Biochemist: The target is the putative ABC transporter glucose-binding protein TsgA13 from Haloferax volcanii.

Target sequence: TGGDTGDTDDTEASETTASEGTTSGTTTGDVETTDGGGPSEGETVNAAWVYISEIGDLGWSWAHDQARQAVDEQYDWLETEYTEAVAPSDSERVFEQYAQGDVDVIFGTTFGYQDPMYAVAEDYPDTVFEHATGYRTRENMGRYMGRIYEPRYLAGQATGMVTENNTIGYVAAFPIPEVVRSINAMALGARSVNPEATFKVRWVNAWFDPPTAREAANALIDEGCDVIAQEQDSPAAVRAASDAGVWTSGYNAPMGQFGGENYLISPIWDWTEFYGPTLESLHEGSWEADAFWGGMETGVPMLDEWGPNVSQEVKDQVAATEEQILNDELDVWAGSAFEGESDEFLFQEMSSFVEGVEGEVPS

Starting nanobody: EVQLVESGGGLVQPGGSLRLSCAASGFTFRSYWMYWVRQAPGKGLEWVSEISTGGSLTKYPDSVKGRFTISRDNAKNTLYLQMNSLRPEDTAVYYCARGSTYYKWGSGTFDYRGQGTLVTVSS

This is the structural model for those sequences.
Amino acid sequence: TGGDTGDTDDTEASETTASEGTTSGTTTGDVETTDGGGPSEGETVNAAWVYISEIGDLGWSWAHDQARQAVDEQYDWLETEYTEAVAPSDSERVFEQYAQGDVDVIFGTTFGYQDPMYAVAEDYPDTVFEHATGYRTRENMGRYMGRIYEPRYLAGQATGMVTENNTIGYVAAFPIPEVVRSINAMALGARSVNPEATFKVRWVNAWFDPPTAREAANALIDEGCDVIAQEQDSPAAVRAASDAGVWTSGYNAPMGQFGGENYLISPIWDWTEFYGPTLESLHEGSWEADAFWGGMETGVPMLDEWGPNVSQEVKDQVAATEEQILNDELDVWAGSAFEGESDEFLFQEMSSFVEGVEGEVPS
Amino acid sequence: EVQLVESGGGLVQPGGSLRLSCAASGFTFRSYWMYWVRQAPGKGLEWVSEISTGGSLTKYPDSVKGRFTISRDNAKNTLYLQMNSLRPEDTAVYYCARGSTYYKWGSGTFDYRGQGTLVTVSS
Repeated sequence: TGGDTGDTDDTEASETTASEGTTSGTTTGDVETTDGGGPSEGETVNAAWVYISEIGDLGWSWAHDQARQAVDEQYDWLETEYTEAVAPSDSERVFEQYAQGDVDVIFGTTFGYQDPMYAVAEDYPDTVFEHATGYRTRENMGRYMGRIYEPRYLAGQATGMVTENNTIGYVAAFPIPEVVRSINAMALGARSVNPEATFKVRWVNAWFDPPTAREAANALIDEGCDVIAQEQDSPAAVRAASDAGVWTSGYNAPMGQFGGENYLISPIWDWTEFYGPTLESLHEGSWEADAFWGGMETGVPMLDEWGPNVSQEVKDQVAATEEQILNDELDVWAGSAFEGESDEFLFQEMSSFVEGVEGEVPS
Repeated sequence: EVQLVESGGGLVQPGGSLRLSCAASGFTFRSYWMYWVRQAPGKGLEWVSEISTGGSLTKYPDSVKGRFTISRDNAKNTLYLQMNSLRPEDTAVYYCARGSTYYKWGSGTFDYRGQGTLVTVSS
């Protein structure tokens, strides 16, 4: 997820900022775009990805690496490499090593890479940097993230329609805006079709901790939740729900095999829809730093396949709502405390729950 | 029910062009990678093209690269294959096929395909 923030054991330091702007597509107020670094038009592009975790995690890093493999296969002019399991405290060194070599673009895939990447980008203006989940840019450093709250809302409708206890459990990572946004969107979706639906949240305080995620899921089930959703970089909560015969919605990766007969659907990622165009622009010499914030219309945030026992009624409801989202006919936040809030607020500042979510966001 | 219905096949002379269409229904078309595959007489299925969910990635084998173009219109739930500079060896039944939304990078498997449309390239 774009929520790999805070999964580091290091304090991020603020570094100097260079705005990138001058062209259309800039979305942050301090970004100015000029012709950045990167290869000359038509030359081989050498691209590197830096991942917070191992690519076999079936979560966030896995989803990014699936896209790397896809673009690697697609473009004869592209050479790719990656470094996995890079803690934010080590990331500056890794970015520097790539920038000193023949790498033209470096993708940093977790929030904790922001300040290290921002610092290195200043020192290597001929290298292009792209940072997933962050909020800072430079002339040679863009950022990217998807509006996963859109498919979260849709999965939320499914949870609201299938719950009999009107109590849905959410196994959450960290109490940061990214995660709060997902919880709120899912709750708004559920309550749009079932005003009696309520959410109980348990915080794992990690993106990846399968034993703790399983324990959180089981605790929520013991509290009466008959649907388990999750925001983790593993399928552990989905497996726990399946073992208990409870409906479940996963995250990041297709999880039908883990949810079995009780699988609903999952919000998932297709990062090829960002990486493809970005790498083509580098190859063509037209790349400019941008703040990509793509919704379902881009194909980046999306839904997995439905589980085997999900009714046609649920599928039809979600399909109708999805069409509204894609046609800009539905504001996920309408009628909530967050109606009318800017993309910046939604991205960086949401820190309280909507109606129907029990308790308060921990401070 | 998943349905994929191909059309646009026919008889064409070498060097000619055809455009195939595939109408999709019964699933969320925009969430799936889509494929064209073909089967020449007496041969197995041959991959012809693939396209990502939003259309940003396309891929072709060397046998058709530069001559064939895959595209999609997600608003119309329709997949296309523009075939130019056709050769006799392009003669085959062409199938529209649905991949998984996710496992494309590591799998290459198809879970549904249509009935096909025949393309015959002969003088």

Structural biologist: All the structures and outcomes we discuss are computed predictions, not measurements.

Biochemist: Round 1 makes W33R/G99D/K104Q in the nanobody. What happens?

Structural biologist: It ranks as poorly as the start, which remains the reference. CDR1 trades an aromatic ring for a positive charge, while CDR3 gains an acid and loses a lysine. Neither design docks convincingly, so there are no reliable contacts to compare.

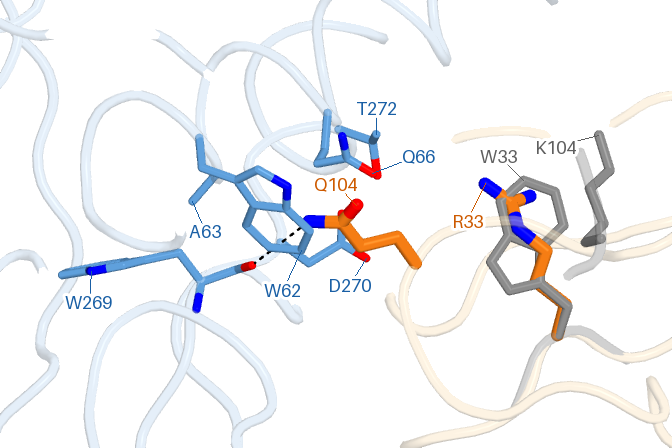
K104Q and W33R, with the old binder overlaid on the new pose, old side chains gray, new ones orange, and target W62, Q66, W269 and D270 blue. Throughout, dashed lines are the polar contacts of just the one model drawn; the text follows the consensus of the predictions, so the two can differ.

Biochemist: Round 2 combines W33R/T53Y/K104Q.

Structural biologist: It ranks just as poorly, and the start stays. With a large aromatic replacing a small hydroxyl side chain in CDR2, the binder's placement is still uncertain.

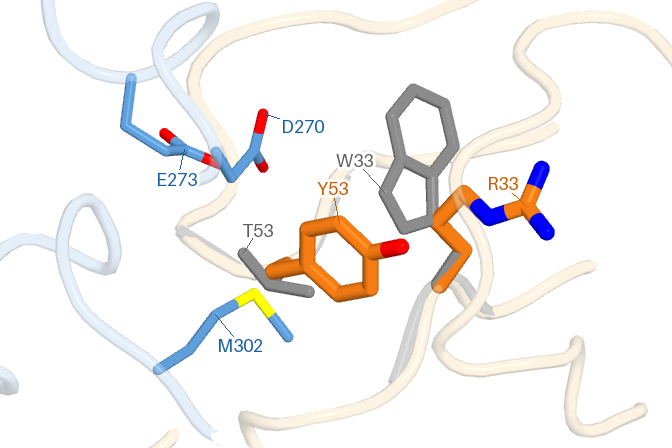
T53Y and W33R near target D270, E273 and M302, with the old binder overlaid on the new pose.

Biochemist: And W33H alone, in round 3?

Structural biologist: That ranks far better and becomes the reference. The nanobody now has a credible pose, although its H33 makes no consistent target contact. Perhaps the smaller ring relieves crowding, but that is an inference.

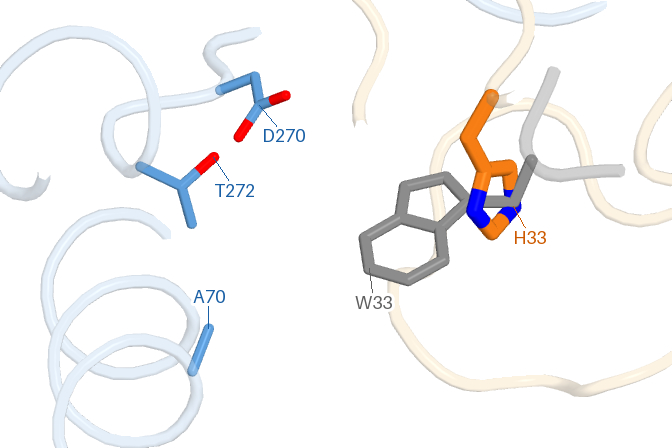
W33H with target A70, D270 and T272.

Biochemist: What does H33R/K104P do in round 4?

Structural biologist: It probably ranks worse, so the reference stays. Neither old residue steadily touches the target, yet the pose becomes uncertain. Proline might restrict the CDR3 backbone, though its effect cannot be separated from the arginine's.

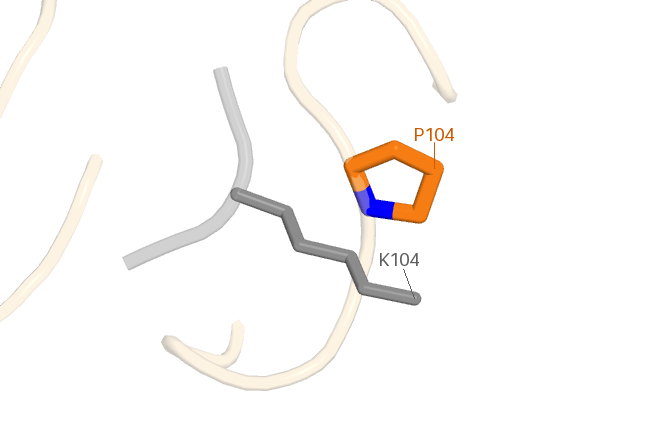
K104P, with no target residue close enough to draw.

Biochemist: Round 5 tries H33R/P61A/K65E/K104Q.

Structural biologist: This is a better predicted binder, and all four edits carry forward. None of these positions, including framework 61 and 65, holds a target contact before or after. Elsewhere, binder Y102 in CDR3 gains packing against I268 on a target strand. The benefit looks indirect, and no single edit can claim it.

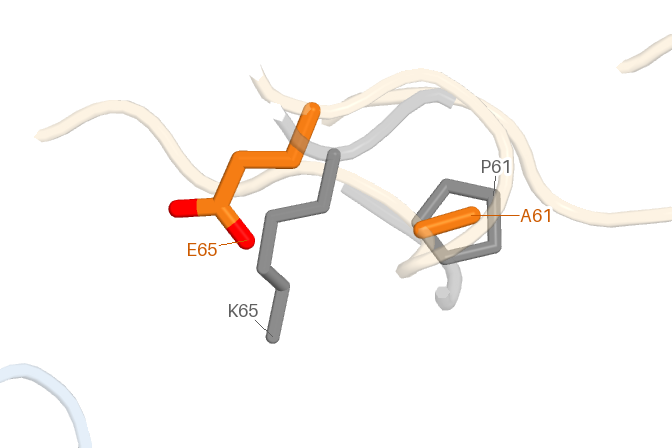
K65E and P61A, with no target residue near enough to show.

Biochemist: How does S31D/R98K/Y102W fare in round 6?

Structural biologist: It ranks far worse and is dropped. In the reference, binder S31 hydrogen-bonds to the backbone of target L303. Binder Y102 lies against target P254, I268, D270 and M302 and hydrogen-bonds to the W269 backbone, while binder R98 has no lasting contact. The variant cannot be placed reliably, and this round alone cannot say which edit is responsible.

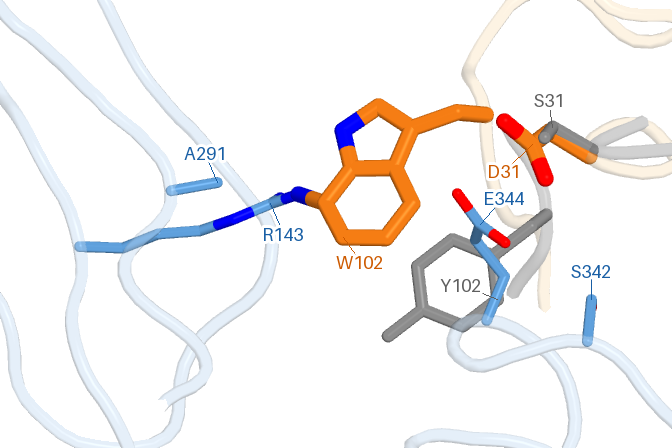
Y102W and S31D with target R143, A291, S342 and E344, the old binder overlaid on the new pose.

Biochemist: Round 7 is S52T/R98K/Y102W.

Structural biologist: Predicted affinity is again far lower, and the reference stands. Binder S52 in CDR2 hydrogen-bonds to E273 on a target helix, but after these edits no dependable pose remains. Threonine keeps the hydroxyl while adding a methyl group, which may not fit there.

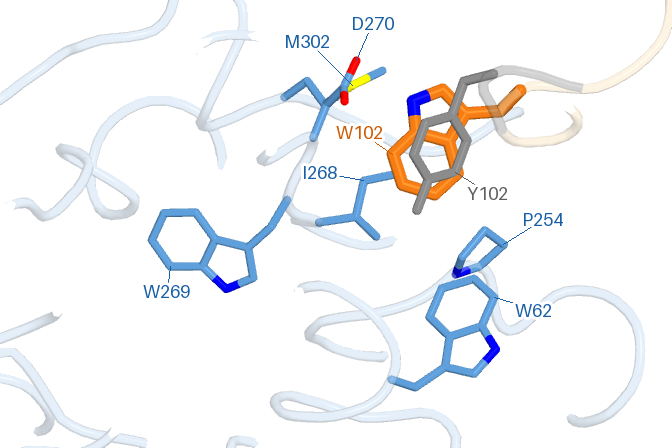
Y102W among target W62, P254, I268, W269, D270 and M302.

Biochemist: What about just R98K/Y102W, in round 8?

Structural biologist: The pair is predicted to be tolerated, ranking about level with the reference without replacing it. The pose shifts, and K98, like the arginine, has no steady contact. W102 loses the hydrogen bond to target W269 but keeps the tyrosine's packing partners and adds target W62 and Q66, so the broader ring may compensate.

This also points to S31D and S52T as the damaging edits in rounds 6 and 7, at least alongside this pair. Aspartate cannot donate a hydrogen bond as serine does, and it brings negative charge toward an acidic surface, which plausibly explains position 31.

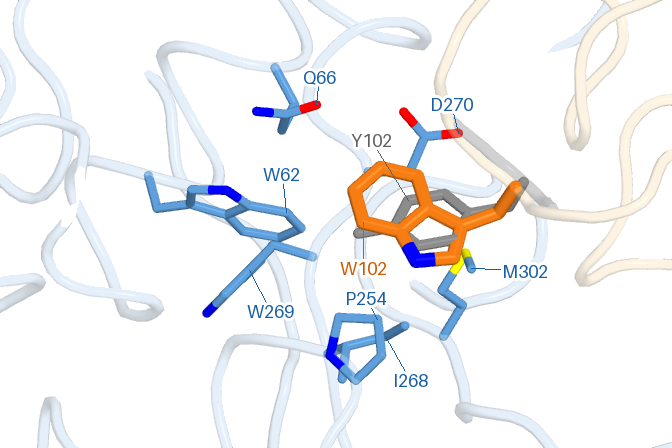
Y102W with target W62, Q66, P254, I268, W269, D270 and M302.

Biochemist: Round 9 makes T28I/Y112S. What is the result?

Structural biologist: The modelled interface improves greatly, and this becomes the reference. Binder T28 in CDR1 only grazes target W306 and E322, whereas I28 rests against E305 and W306 in a target loop and hydrogen-bonds to E305 through its own backbone. Isoleucine's larger nonpolar surface should suit the tryptophan ring.

As the pose shifts, binder Y103 gains packing with target Q66, and binder R30 loses its packing with target E322. Position 112 has no stable contact either way. I28 is therefore the more visible explanation, but Y112S could contribute by reshaping CDR3.

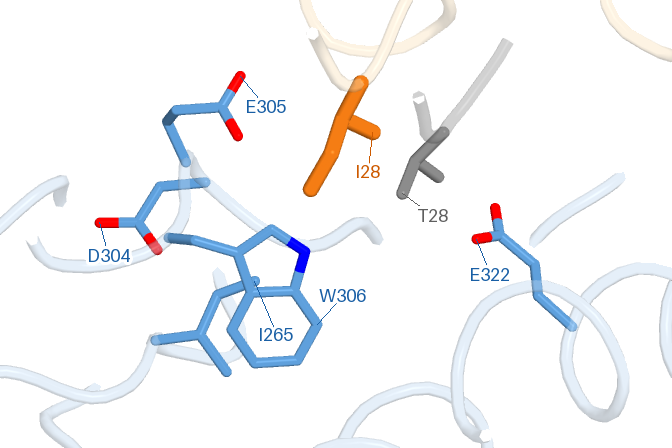
T28I beside target I265, D304, E305, W306 and E322.

Biochemist: And S100K in round 10?

Structural biologist: Predicted affinity is about unchanged, so the reference keeps its serine. The pose moves, but neither residue at this CDR3 position engages the target consistently. Extra positive charge apparently does not help by itself, even against such an acidic protein.

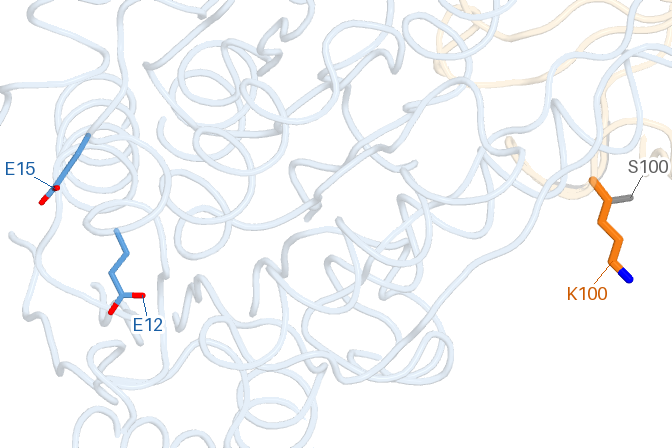
S100K with target E12 and E15.

Biochemist: Round 11 combines S100K/Y102W/T109D.

Structural biologist: It ranks about the same and is not carried forward. Positions 100 and 109 lack steady contacts before and after. In a shifted pose, binder W102 gains target Q66 but gives up the I268 packing and the W269 hydrogen bond. Either aromatic seems acceptable in this patch.

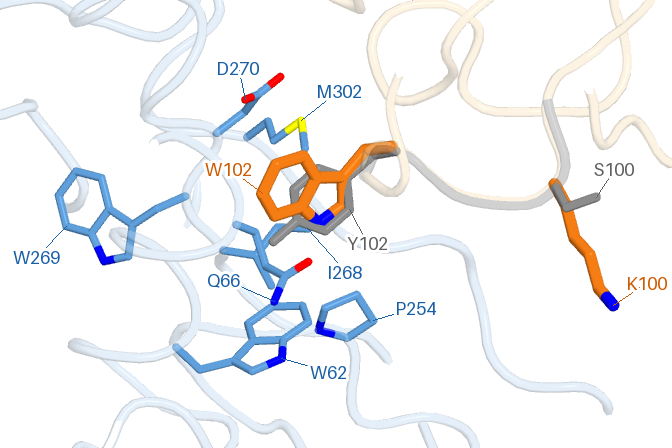
Y102W and S100K with target W62, Q66, P254, I268, W269, D270 and M302.

Biochemist: What does S56Y do in round 12?

Structural biologist: It is predicted to be highly damaging and is discarded. Binder S56 hydrogen-bonds to the backbone of target T272, bonds to E273 through both side chain and backbone, and nestles against E273 and P277. With tyrosine, no trustworthy pose emerges. The ring is probably too bulky so close to the helix, and it would hold its hydroxyl too far out to replace serine's.

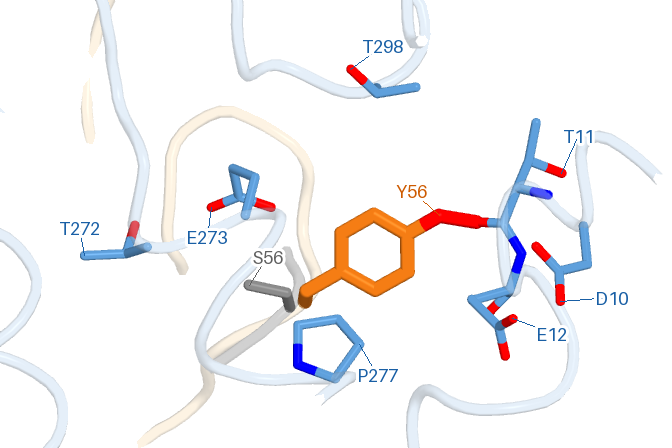
S56Y with target residues including T272, E273, P277 and T298.

Biochemist: Round 13 tries I28T/S107E/S112Y.

Structural biologist: That is a far poorer predicted binder, and the reference holds. It reverses round 9 and adds an acid at CDR3 position 107, where serine has no regular contact. The isoleucine lying against target E305 and W306 is gone and the docking becomes uncertain, though the glutamate may share the blame.

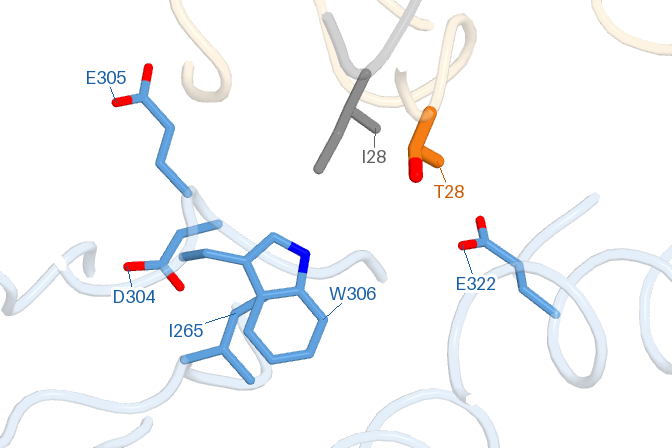
I28T near target I265, D304, E305, W306 and E322.

Biochemist: And I28T/T109E/S112Y in round 14?

Structural biologist: The modelled interface deteriorates sharply, so these edits are dropped too. The pose shifts, and T28 does not maintain isoleucine's contacts with target E305 and W306. Positions 109 and 112 have no persistent contacts in either design. The reversal shared with round 13 is the likeliest cause, but positions 28 and 112 always change together.

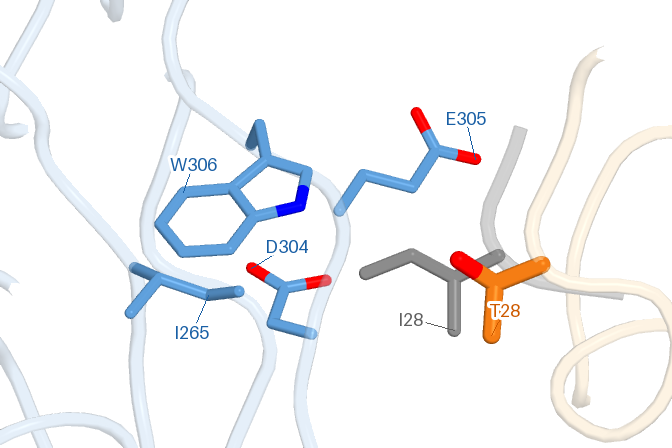
I28T near target I265, D304, E305 and W306.

Biochemist: Which design is best overall?

Structural biologist: The round 9 design, carrying T28I/W33R/P61A/K65E/K104Q/Y112S. It ranks far better than the start and has a confidently predicted interface.

Its sequence: EVQLVESGGGLVQPGGSLRLSCAASGFIFRSYRMYWVRQAPGKGLEWVSEISTGGSLTKYADSVEGRFTISRDNAKNTLYLQMNSLRPEDTAVYYCARGSTYYQWGSGTFDSRGQGTLVTVSS

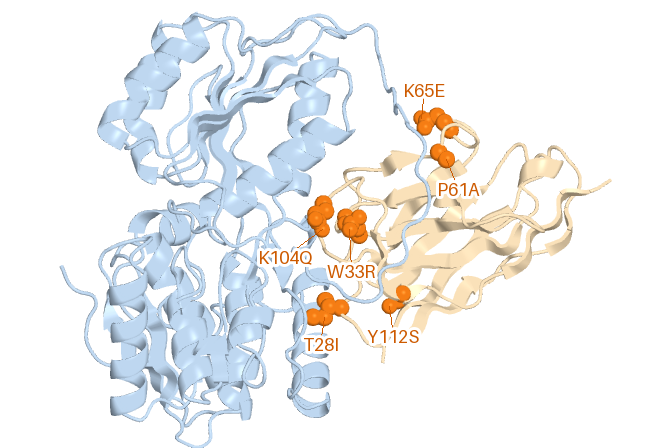
The whole final complex, with the target pale blue, the binder pale orange and side chains that differ from the start as orange spheres.

Biochemist: So what does this target want from a binder?

Structural biologist: The predictions favor small CDR2 residues around target E273, which takes hydrogen bonds from binder S52, T53, S56 and the G54 backbone. Beside them, binder L57 lies against target A70, Q74, Y75 and T272, and binder K59 forms a salt bridge with target E73, though neither is varied here.

In CDR1, they favor nonpolar I28 against target E305 and W306, accompanied by S112 in CDR3, and small, neutral S31 at the target's L303 backbone. Binder R30 forms a salt bridge with target E322, and binder Y32 hydrogen-bonds to target E305.

In CDR3, they favor an aromatic at 102, tyrosine or tryptophan, in the target patch around W62, P254 and M302. The binder's unedited Y103 and W105 extend that packing along the target's helical surface from W62 to Q74.

They argue against added bulk at 56, probably against branching at 52 or an acid at 31, and against undoing the pair at 28 and 112. Adding charges without a partner at 100 or 109 brings no predicted gain. Tryptophan at 33 also looks best avoided, a sign that a position can matter even when its replacement makes no steady contact.